# Antibody replacements against a Pseudomonas DUF7716 domain-containing protein

The site on this Pseudomonas DUF7716 domain-containing protein posed a problem of mixed chemistry. Aromatic and aliphatic side chains lay among many carboxylates and a few basic groups, so an antibody Fv had to cover nonpolar surface without stranding charges away from water. All structures and binding changes described here were computed, not measured.

Target sequence: MIRYKNFGSLLAEVDNLDKFGTLFACKSGWAEDPSNTEILLLLGDDELENLDESGNPVLANKYGASYFFDVEIFQSVIDLQRKNNSKSNVNDYIHAINYYLENDDFYEVT

Starting Fv: VH: QVQLVQSGAEVKKPGASVKVSCKASGYTFTNQDMNWMRQAPGQGLEWMGWIFPDGSGTTYADKFQGRVTFTLDTSISTAYMELSRLRSDDTAVYYCARPGEFIRVALAYWGQGTLVTVSS VL: DVVMTQSPLSLPVTLGQPASISCRSSQSLSTGQRNHLLHWYLQKPGQSPQLLIYLKKLRESGVPDRFSGSGSGTDFTLKISRVEAEDVGVYYCMQSAQRPPTFGQGTKLEIK

Computed backbone of the complex, before any changes:
């Protein structure tokens, strides 16, 4: 398990994330202050398939985190934002992520 | 301009091996995964596996485990696929392909294909 | 492995008419976000495959807006609103939601 203390530290590593990993975060923390929310990267069967009774990873529950993104989808949201605006800042990426979470669809800047 | 140029057609006998090359240009070779697919005559596409360009890992489709090897020569920006113990049902066009610049989940650039014919 | 089944396998279409190609997976792709990991390729006669649609419905650069993708669960569809002569070829769906990635068997589109 890898812990990213805030969104900016995760974003700095976006291109190096294991594409088969899964990201977990506190939903209320992300809603209130996404920039400062801790995000967990879980990798492999040992971490992702060790589930509690509700079907959530035990390791994610230990930190109060729930399913956030599959890495490949997170990377796709960032890729599309980079394609649409090469000068995107952290808030532009947060907007694109929140659009996806709210709409189950990718944000397109037009 | 991104290009993937593959080696020429080959004719092989059953039990032999074949090594197909894929020379990349127009991008930094170590920045993108290389994927290998094949297409038997009159049939669909089949994914064979991928190799990470920094040499950190390789994944083979289960069907080809033990018969296929992917390698890289970064000094000449070239990927290789070697298939051993060839059978007649290995007759196919073999493709290399890489992800897009802003589309890492799909294969945007493809080589021209290499016909490998396995016959006795 | 996830088996992708396309229908029809042969699709003769009158020029200027709509076309629809179905792709069905042997397992649901709709568990969470991974339902978007469905892509479409076109292989024109004598050419390598080319990416047409990625992430279920996004068009690759240069692909006309008469092409659209949709679907969820096990059922995915590629639509062409008005078929043109340049659309002739074999269409493949590909899932990358589960390893290994797998392709459909192809749909050959022809002008009748």
């Amino acid at each position: 398990m890898i812990r990213y203390k805030n969104f900016g530290s995760l974003l700095a590593e976006v291109d190096n994330l294991d594409k088969f990993g899964t990201l977990f975060a506190c939903k209320s923390g992300w809603a209130e202050d996404p920039s400062n929310t801790e995000i967990l990267l879980l990798l492999g069967d040992d971490e992702l398939e060790n589930l509690d009774e509700s079907g959530n990873p035990v390791l994610a529950n230990k930190y109060g985190a729930s399913y956030f993104f599959d890495v490949e989808i997170f990377q796709s949201v960032i890729d599309l934002q980079r394609k649409n605006n090469s000068k995107s800042n952290v808030n532009d990426y947060i907007h694109a992520i929140n659009y996806y979470l709210e709409n189950d669809d990718f944000y397109e800047v037009t | 301009q991104v290009q993937l140029v593959q080696s020429g057609a080959e004719v092989k006998k059953p039990g032999a091996s074949v090594k197909v090359s894929c020379k990349a240009s127009g991008y930094t070779f170590t920045n993108q995964d290389m994927n290998w697919m094949r297409q038997a005559p009159g049939q669909g596409l089949e994914w064979m596996g991928w190799i990470f360009p920094d040499g950190s890992g390789t994944t083979y489709a289960d069907k080809f485990q033990g018969r296929v090897t992917f390698t890289l020569d970064t000094s000449i920006s070239t990927a290789y696929m070697e298939l051993s113990r060839l059978r007649s049902d290995d007759t196919a066009v073999y493709y290399c392909a890489r992800p897009g610049e802003f589309i890492r989940v799909a294969l945007a650039y493809w080589g021209q294909g290499t016909l490998v014919t396995v016959s006795s | 492995d996830v088996v992708m089944t396309q229908s029809p396998l042969s699709l003769p279409v009158t020029l200027g008419q709509p076309a629809s190609i179905s792709c069905r997976s042997s397992q649901s792709l709709s568990t969470g976000q991974r339902n978007h990991l469905l892509h479409w390729y076109l292989q024109k006669p004598g050419q390598s495959p080319q990416l047409l649609i990625y992430l279920k419905k996004l068009r690759e650069s240069g692909v006309p807006d008469r092409f659209s993708g949709s679907g969820s669960g096990t059922d995915f569809t590629l639509k062409i609103s008005r078929v043109e002569a340049e659309d002739v070829g074999v269409y493949y769906c590909m899932q990358s939601a589960q390893r290994p990635p797998t392709f459909g068997q192809g749909t050959k589109l022809e002008i009748k």

Numbering is sequential along each chain, and binder residues are labelled heavy-chain or light-chain. At the start, the heavy chain faced target D15, K19, F20 and the helix bearing D79 and K83. The light chain mainly covered the target's Y67–D70 strand, I73, L80 and the region from Y100 to F106.

## 1. Light-chain E60→D

The mutant with light-chain E60→D was predicted to bind far more avidly than the starting design, and it became the running best. Neither side chain made a persistent target contact from this CDR-L2 position. Elsewhere, light-chain framework residue Y54 lost its packing against target L80. Aspartate kept the charge on a shorter arm, but the contacts did not explain so large a gain.

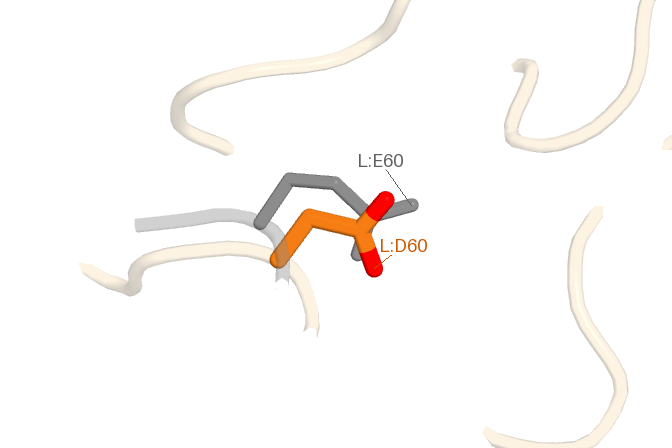
Light-chain E60→D is shown with the old side chain gray and the new one orange, with no target residue (blue in close-ups) near enough to draw. The close-ups each come from a single predicted structure, whose polar contacts are dashed; the text goes by what most predictions agree on, which may be fewer bonds.

## 2. Heavy-chain W50→Q

Introduced into CDR-H2, heavy-chain W50→Q improved the predicted affinity and was carried forward. The tryptophan had rested against target loop residues K19 and F20, whereas glutamine only grazed K19. That packing was apparently dispensable. A smaller, polar group may have been a better neighbor for the lysine, although no new contact accounted for the improvement.

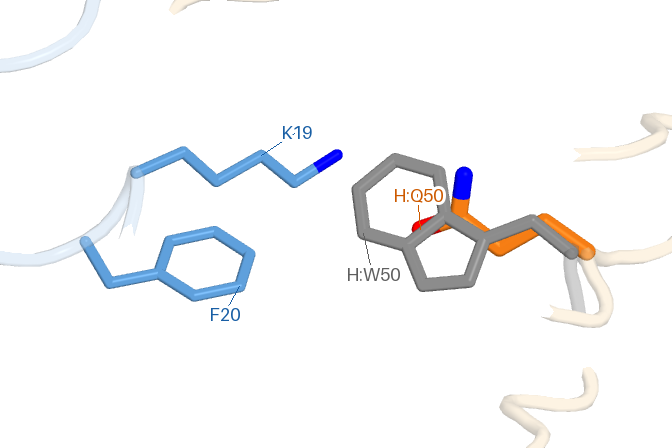
Heavy-chain W50→Q is shown beside target K19 and F20.

## 3. Light-chain Q33→N

Light-chain Q33→N was expected to lower affinity sharply, and the running best stood. This CDR-L1 glutamine had packed against target Y67, F69, I73 and Y100, hydrogen bonding to Y67 and to the backbone of F68 and D70. Asparagine kept much of this and added a backbone hydrogen bond with Y67, but lost the F68 bond and the F69 packing. One methylene shorter, the amide probably could not reach the same place along the strand.

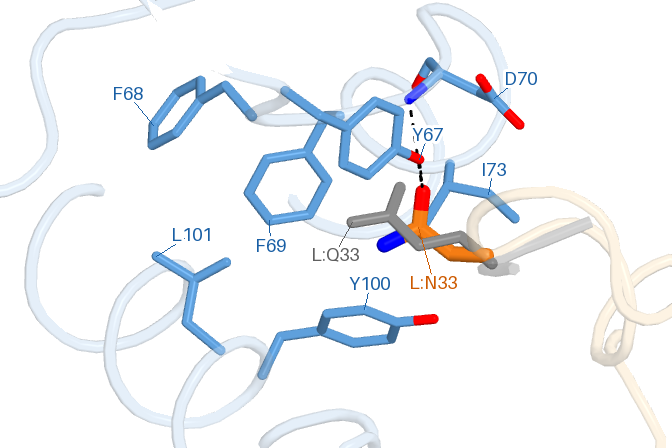
Light-chain Q33→N is shown with target Y67, F68, F69, D70, I73 and Y100.

## 4. Light-chain Q33→I

The light-chain Q33→I mutant was predicted to associate much less readily than the running best and was set aside. It could not be placed reliably on the target, so its contacts were unknown. Isoleucine is branched near the backbone and has no polar group, which suggested that hydrophobicity could not stand in for the glutamine's reach and hydrogen bonds.

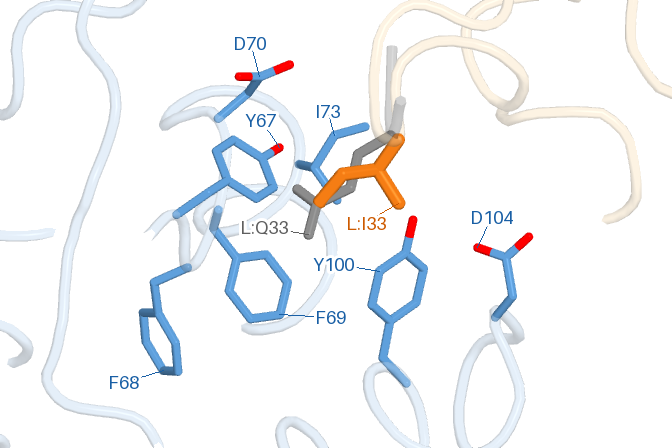
Light-chain Q33→I is shown with the target's Y67–D70 strand, I73 and Y100.

## 5. Light-chain L58→F

Light-chain L58→F made a much weaker predicted binder than the running best and was not kept. In the running best, this CDR-L2 leucine lay against target F106 and E108. Phenylalanine retained both and reached L80. Light-chain Y54 also gained a hydrogen bond to target K83, and light-chain K57 a salt bridge to target E108, while heavy-chain F102 lost its packing on target R82. The larger ring may have shifted the fit unfavorably, but the contacts, mostly gains, offered no clear explanation.

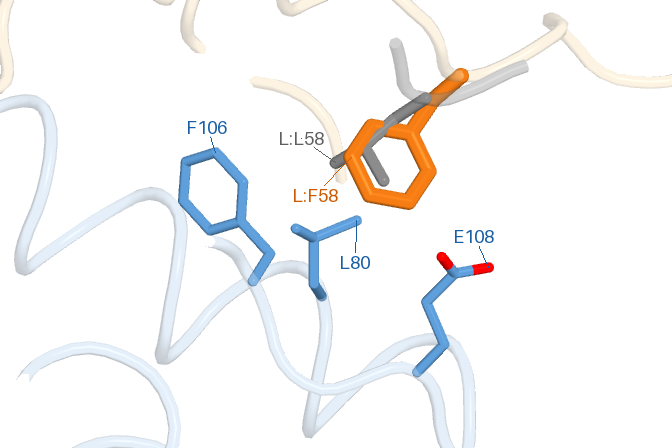
Light-chain L58→F is shown with target L80, F106 and E108.

## 6. Light-chain Q33→W

With light-chain Q33→W, the Fv was predicted to bind far less avidly than the running best, so glutamine stayed. No dependable bound arrangement emerged. An indole might seem suited to target Y67 and Y100, but it was probably too bulky for the space and could not reproduce an amide's combined donor and acceptor chemistry.

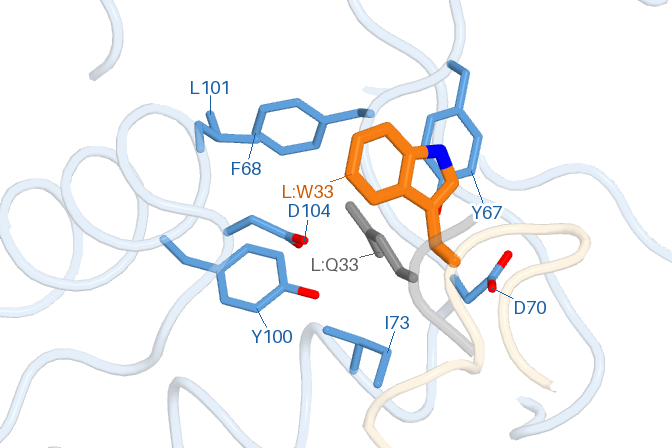
Light-chain Q33→W is shown with target Y67, F68, D70, I73 and Y100.

## 7. Light-chain H36→R

Placed in CDR-L1, light-chain H36→R severely compromised the computed affinity and was dropped. Histidine had packed against target Y100, D104 and F106, with hydrogen bonds to Y100 and the D104 backbone. The arginine mutant's placement was too uncertain to read. Despite the nearby carboxylates, this spot seemed to favor a compact polar ring over a long, flexible cation.

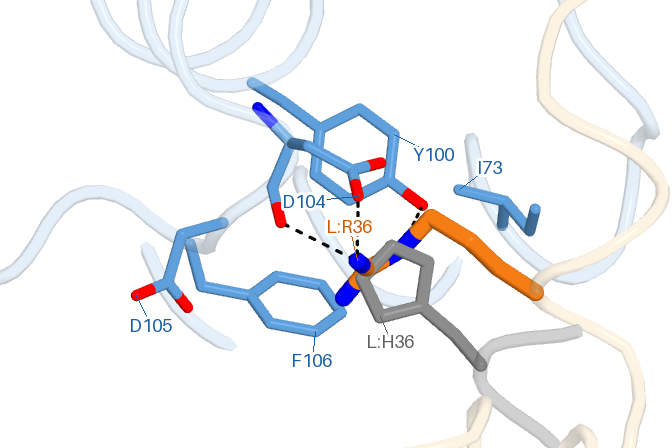
Light-chain H36→R is shown with target I73, Y100, D104, D105 and F106.

## 8. Heavy-chain R104→I

Heavy-chain R104→I was expected to reduce affinity greatly, leaving the running best unchanged. From CDR-H3, the arginine had formed salt bridges with target D15 and D79 and packed along Q75, although it sat near the like charge of R82. The mutant gave no trustworthy model of the complex. Isoleucine could not pair with either aspartate, a loss that presumably outweighed any relief from repulsion.

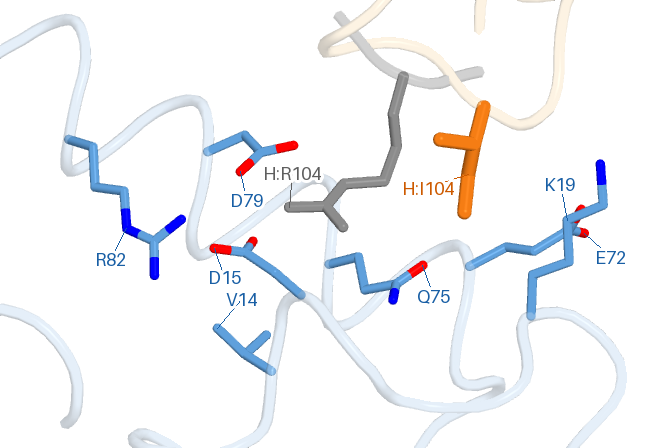
Heavy-chain R104→I is shown with target D15, Q75, D79 and R82.

## 9. Light-chain K57→V

The light-chain K57→V mutant was predicted to associate more readily than the running best and took its place. The CDR-L2 lysine had packed against target D105 and formed a salt bridge with it. Valine lay against target F106 instead, and neighboring light-chain L58 regained its starting contact with target L80. A salt bridge competes with water and restrains a flexible lysine, so compact nonpolar packing may have been worth more here.

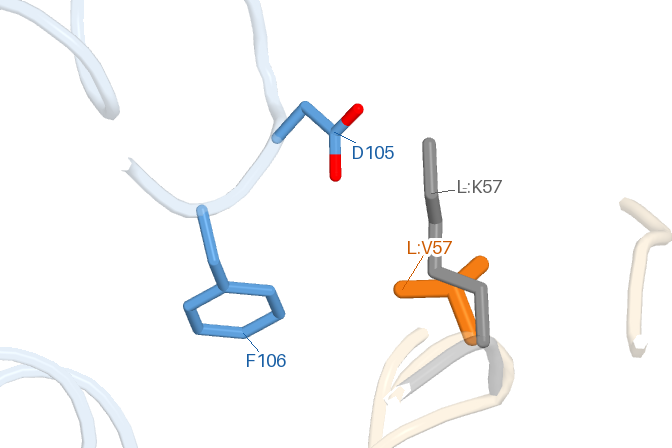
Light-chain K57→V is shown with target D105 and F106.

## 10. Heavy-chain R104→I

Heavy-chain R104→I, now in the design carrying light-chain V57, gave a far weaker predicted binder than the running best and was discarded. The arginine had still bridged target D15 and D79, and the isoleucine mutant again had no reliable placement. The new light-chain packing evidently did not compensate for removing this charge.

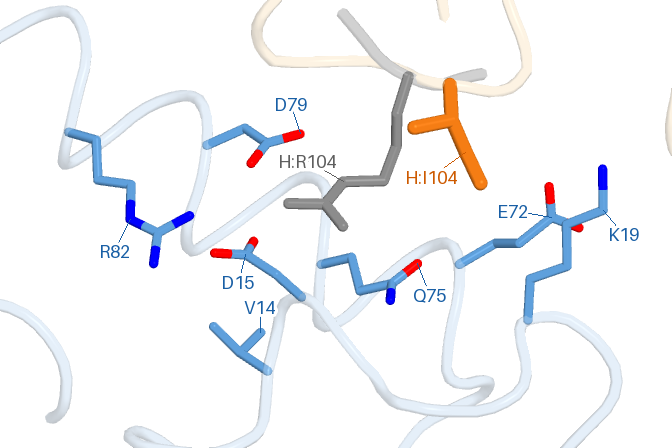
Heavy-chain R104→I, laid onto the earlier design's pose, is shown with target D15, Q75, D79 and R82.

## 11. Light-chain L37→H

The Fv with light-chain L37→H was predicted to bind much less avidly than the running best, and leucine was retained. This CDR-L1 residue had packed against target I73, while the histidine's contacts could not be assigned with confidence. A flat, polar ring was probably a poor substitute against that aliphatic side chain, even with target D70 and E72 nearby.

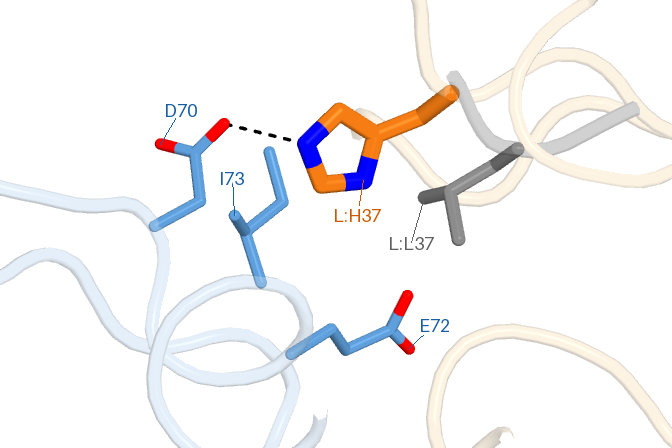
Light-chain L37→H is shown with target D70, E72 and I73.

## 12. Heavy-chain F102→T

Introduced into CDR-H3, heavy-chain F102→T greatly weakened the modelled affinity and was not carried forward. Phenylalanine had lain across target D79, R82 and K83 on the helix, whereas threonine only brushed D79 and K83. Heavy-chain D33 recovered a salt bridge with target K19, but that did not rescue the mutant. Charged side chains have hydrocarbon stems, and a broad ring probably covered these much better than threonine could.

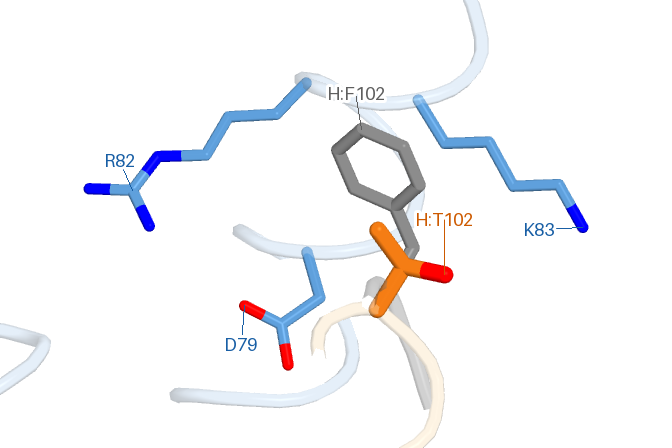
Heavy-chain F102→T is shown with target D79, R82 and K83.

## 13. Heavy-chain D33→T

Heavy-chain D33→T was expected to lower affinity steeply, so the running best remained. This CDR-H1 aspartate, paired with target K19 at the start, by now made only marginal contact with it, and threonine made no lasting contact at all. Farther away, light-chain H36 lost its packing and backbone hydrogen bond with target D104, light-chain V57 left target F106, and light-chain L37 gained packing on target E72. The cost may therefore have come indirectly, through a change in how the Fv sat.

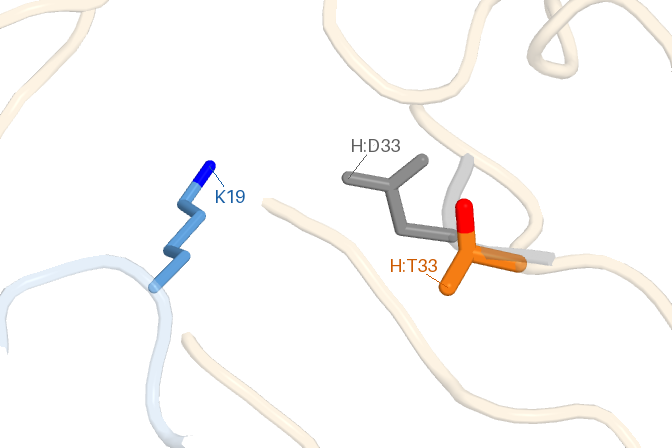
Heavy-chain D33→T is shown with target K19.

## 14. Light-chain Q33→N

Light-chain Q33→N, this time alongside light-chain V57, gave a mutant predicted to associate far less readily than the running best, and it was set aside. Asparagine hydrogen bonded with target Y67 and packed against I73 and Y100. However, it lost the packing on Y67 and F69 and the bonds to the F68 and D70 backbone. Light-chain S61 also lost its hydrogen bond to target K83. Reach again seemed to matter as well as amide chemistry.

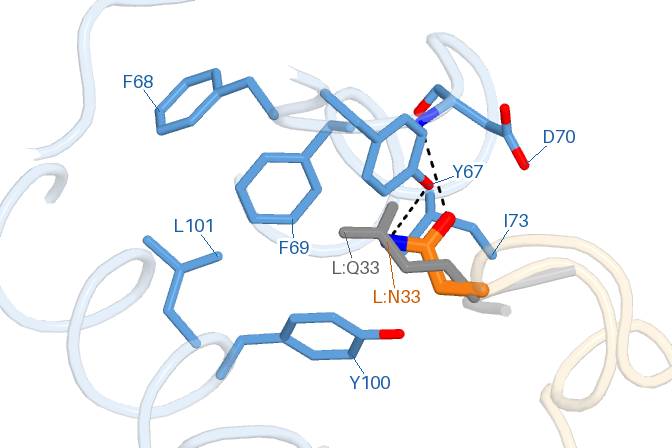
Light-chain Q33→N is shown with the target's Y67–D70 strand, I73 and Y100.

## The overall best design

The best design combined light-chain E60→D + heavy-chain W50→Q + light-chain K57→V. It was predicted to bind far better than the start, with a confidently modelled interface.

Final Fv: VH: QVQLVQSGAEVKKPGASVKVSCKASGYTFTNQDMNWMRQAPGQGLEWMGQIFPDGSGTTYADKFQGRVTFTLDTSISTAYMELSRLRSDDTAVYYCARPGEFIRVALAYWGQGTLVTVSS VL: DVVMTQSPLSLPVTLGQPASISCRSSQSLSTGQRNHLLHWYLQKPGQSPQLLIYLKVLRDSGVPDRFSGSGSGTDFTLKISRVEAEDVGVYYCMQSAQRPPTFGQGTKLEIK

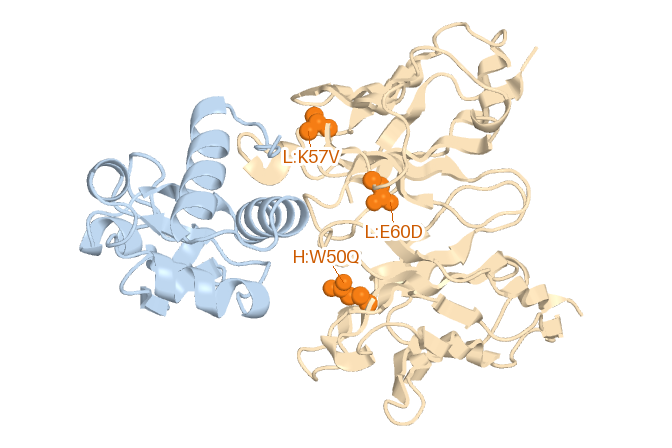
The final complex is shown with the target pale blue, the binder pale orange and the side chains that differ from the start as orange spheres.

## What this target wanted from a binder

The predictions favored a precise fit in CDR-L1: a long amide at light-chain Q33 to reach the target strand's backbone, a compact polar ring at light-chain H36 beside target Y100 and D104, and aliphatic light-chain L37 against target I73. Light-chain R34 paired with target D70 and E72, though it was never varied. In CDR-H3, they favored cationic heavy-chain R104 between target D15 and D79, and aromatic heavy-chain F102 across the helix.

Around target F106 and L80, modest aliphatic groups did best, namely light-chain V57 and L58. The predictions also preferred glutamine to tryptophan at heavy-chain position 50, and aspartate at light-chain position 60 and heavy-chain position 33, for reasons that direct contacts did not establish.

On this computed evidence, the things to avoid were shortening, enlarging or removing the amide at light-chain 33, and placing arginine at light-chain 36, histidine at light-chain 37 or phenylalanine at light-chain 58. Removing the ring at heavy-chain 102 or the charge at heavy-chain 33 or 104 was also strongly disfavored.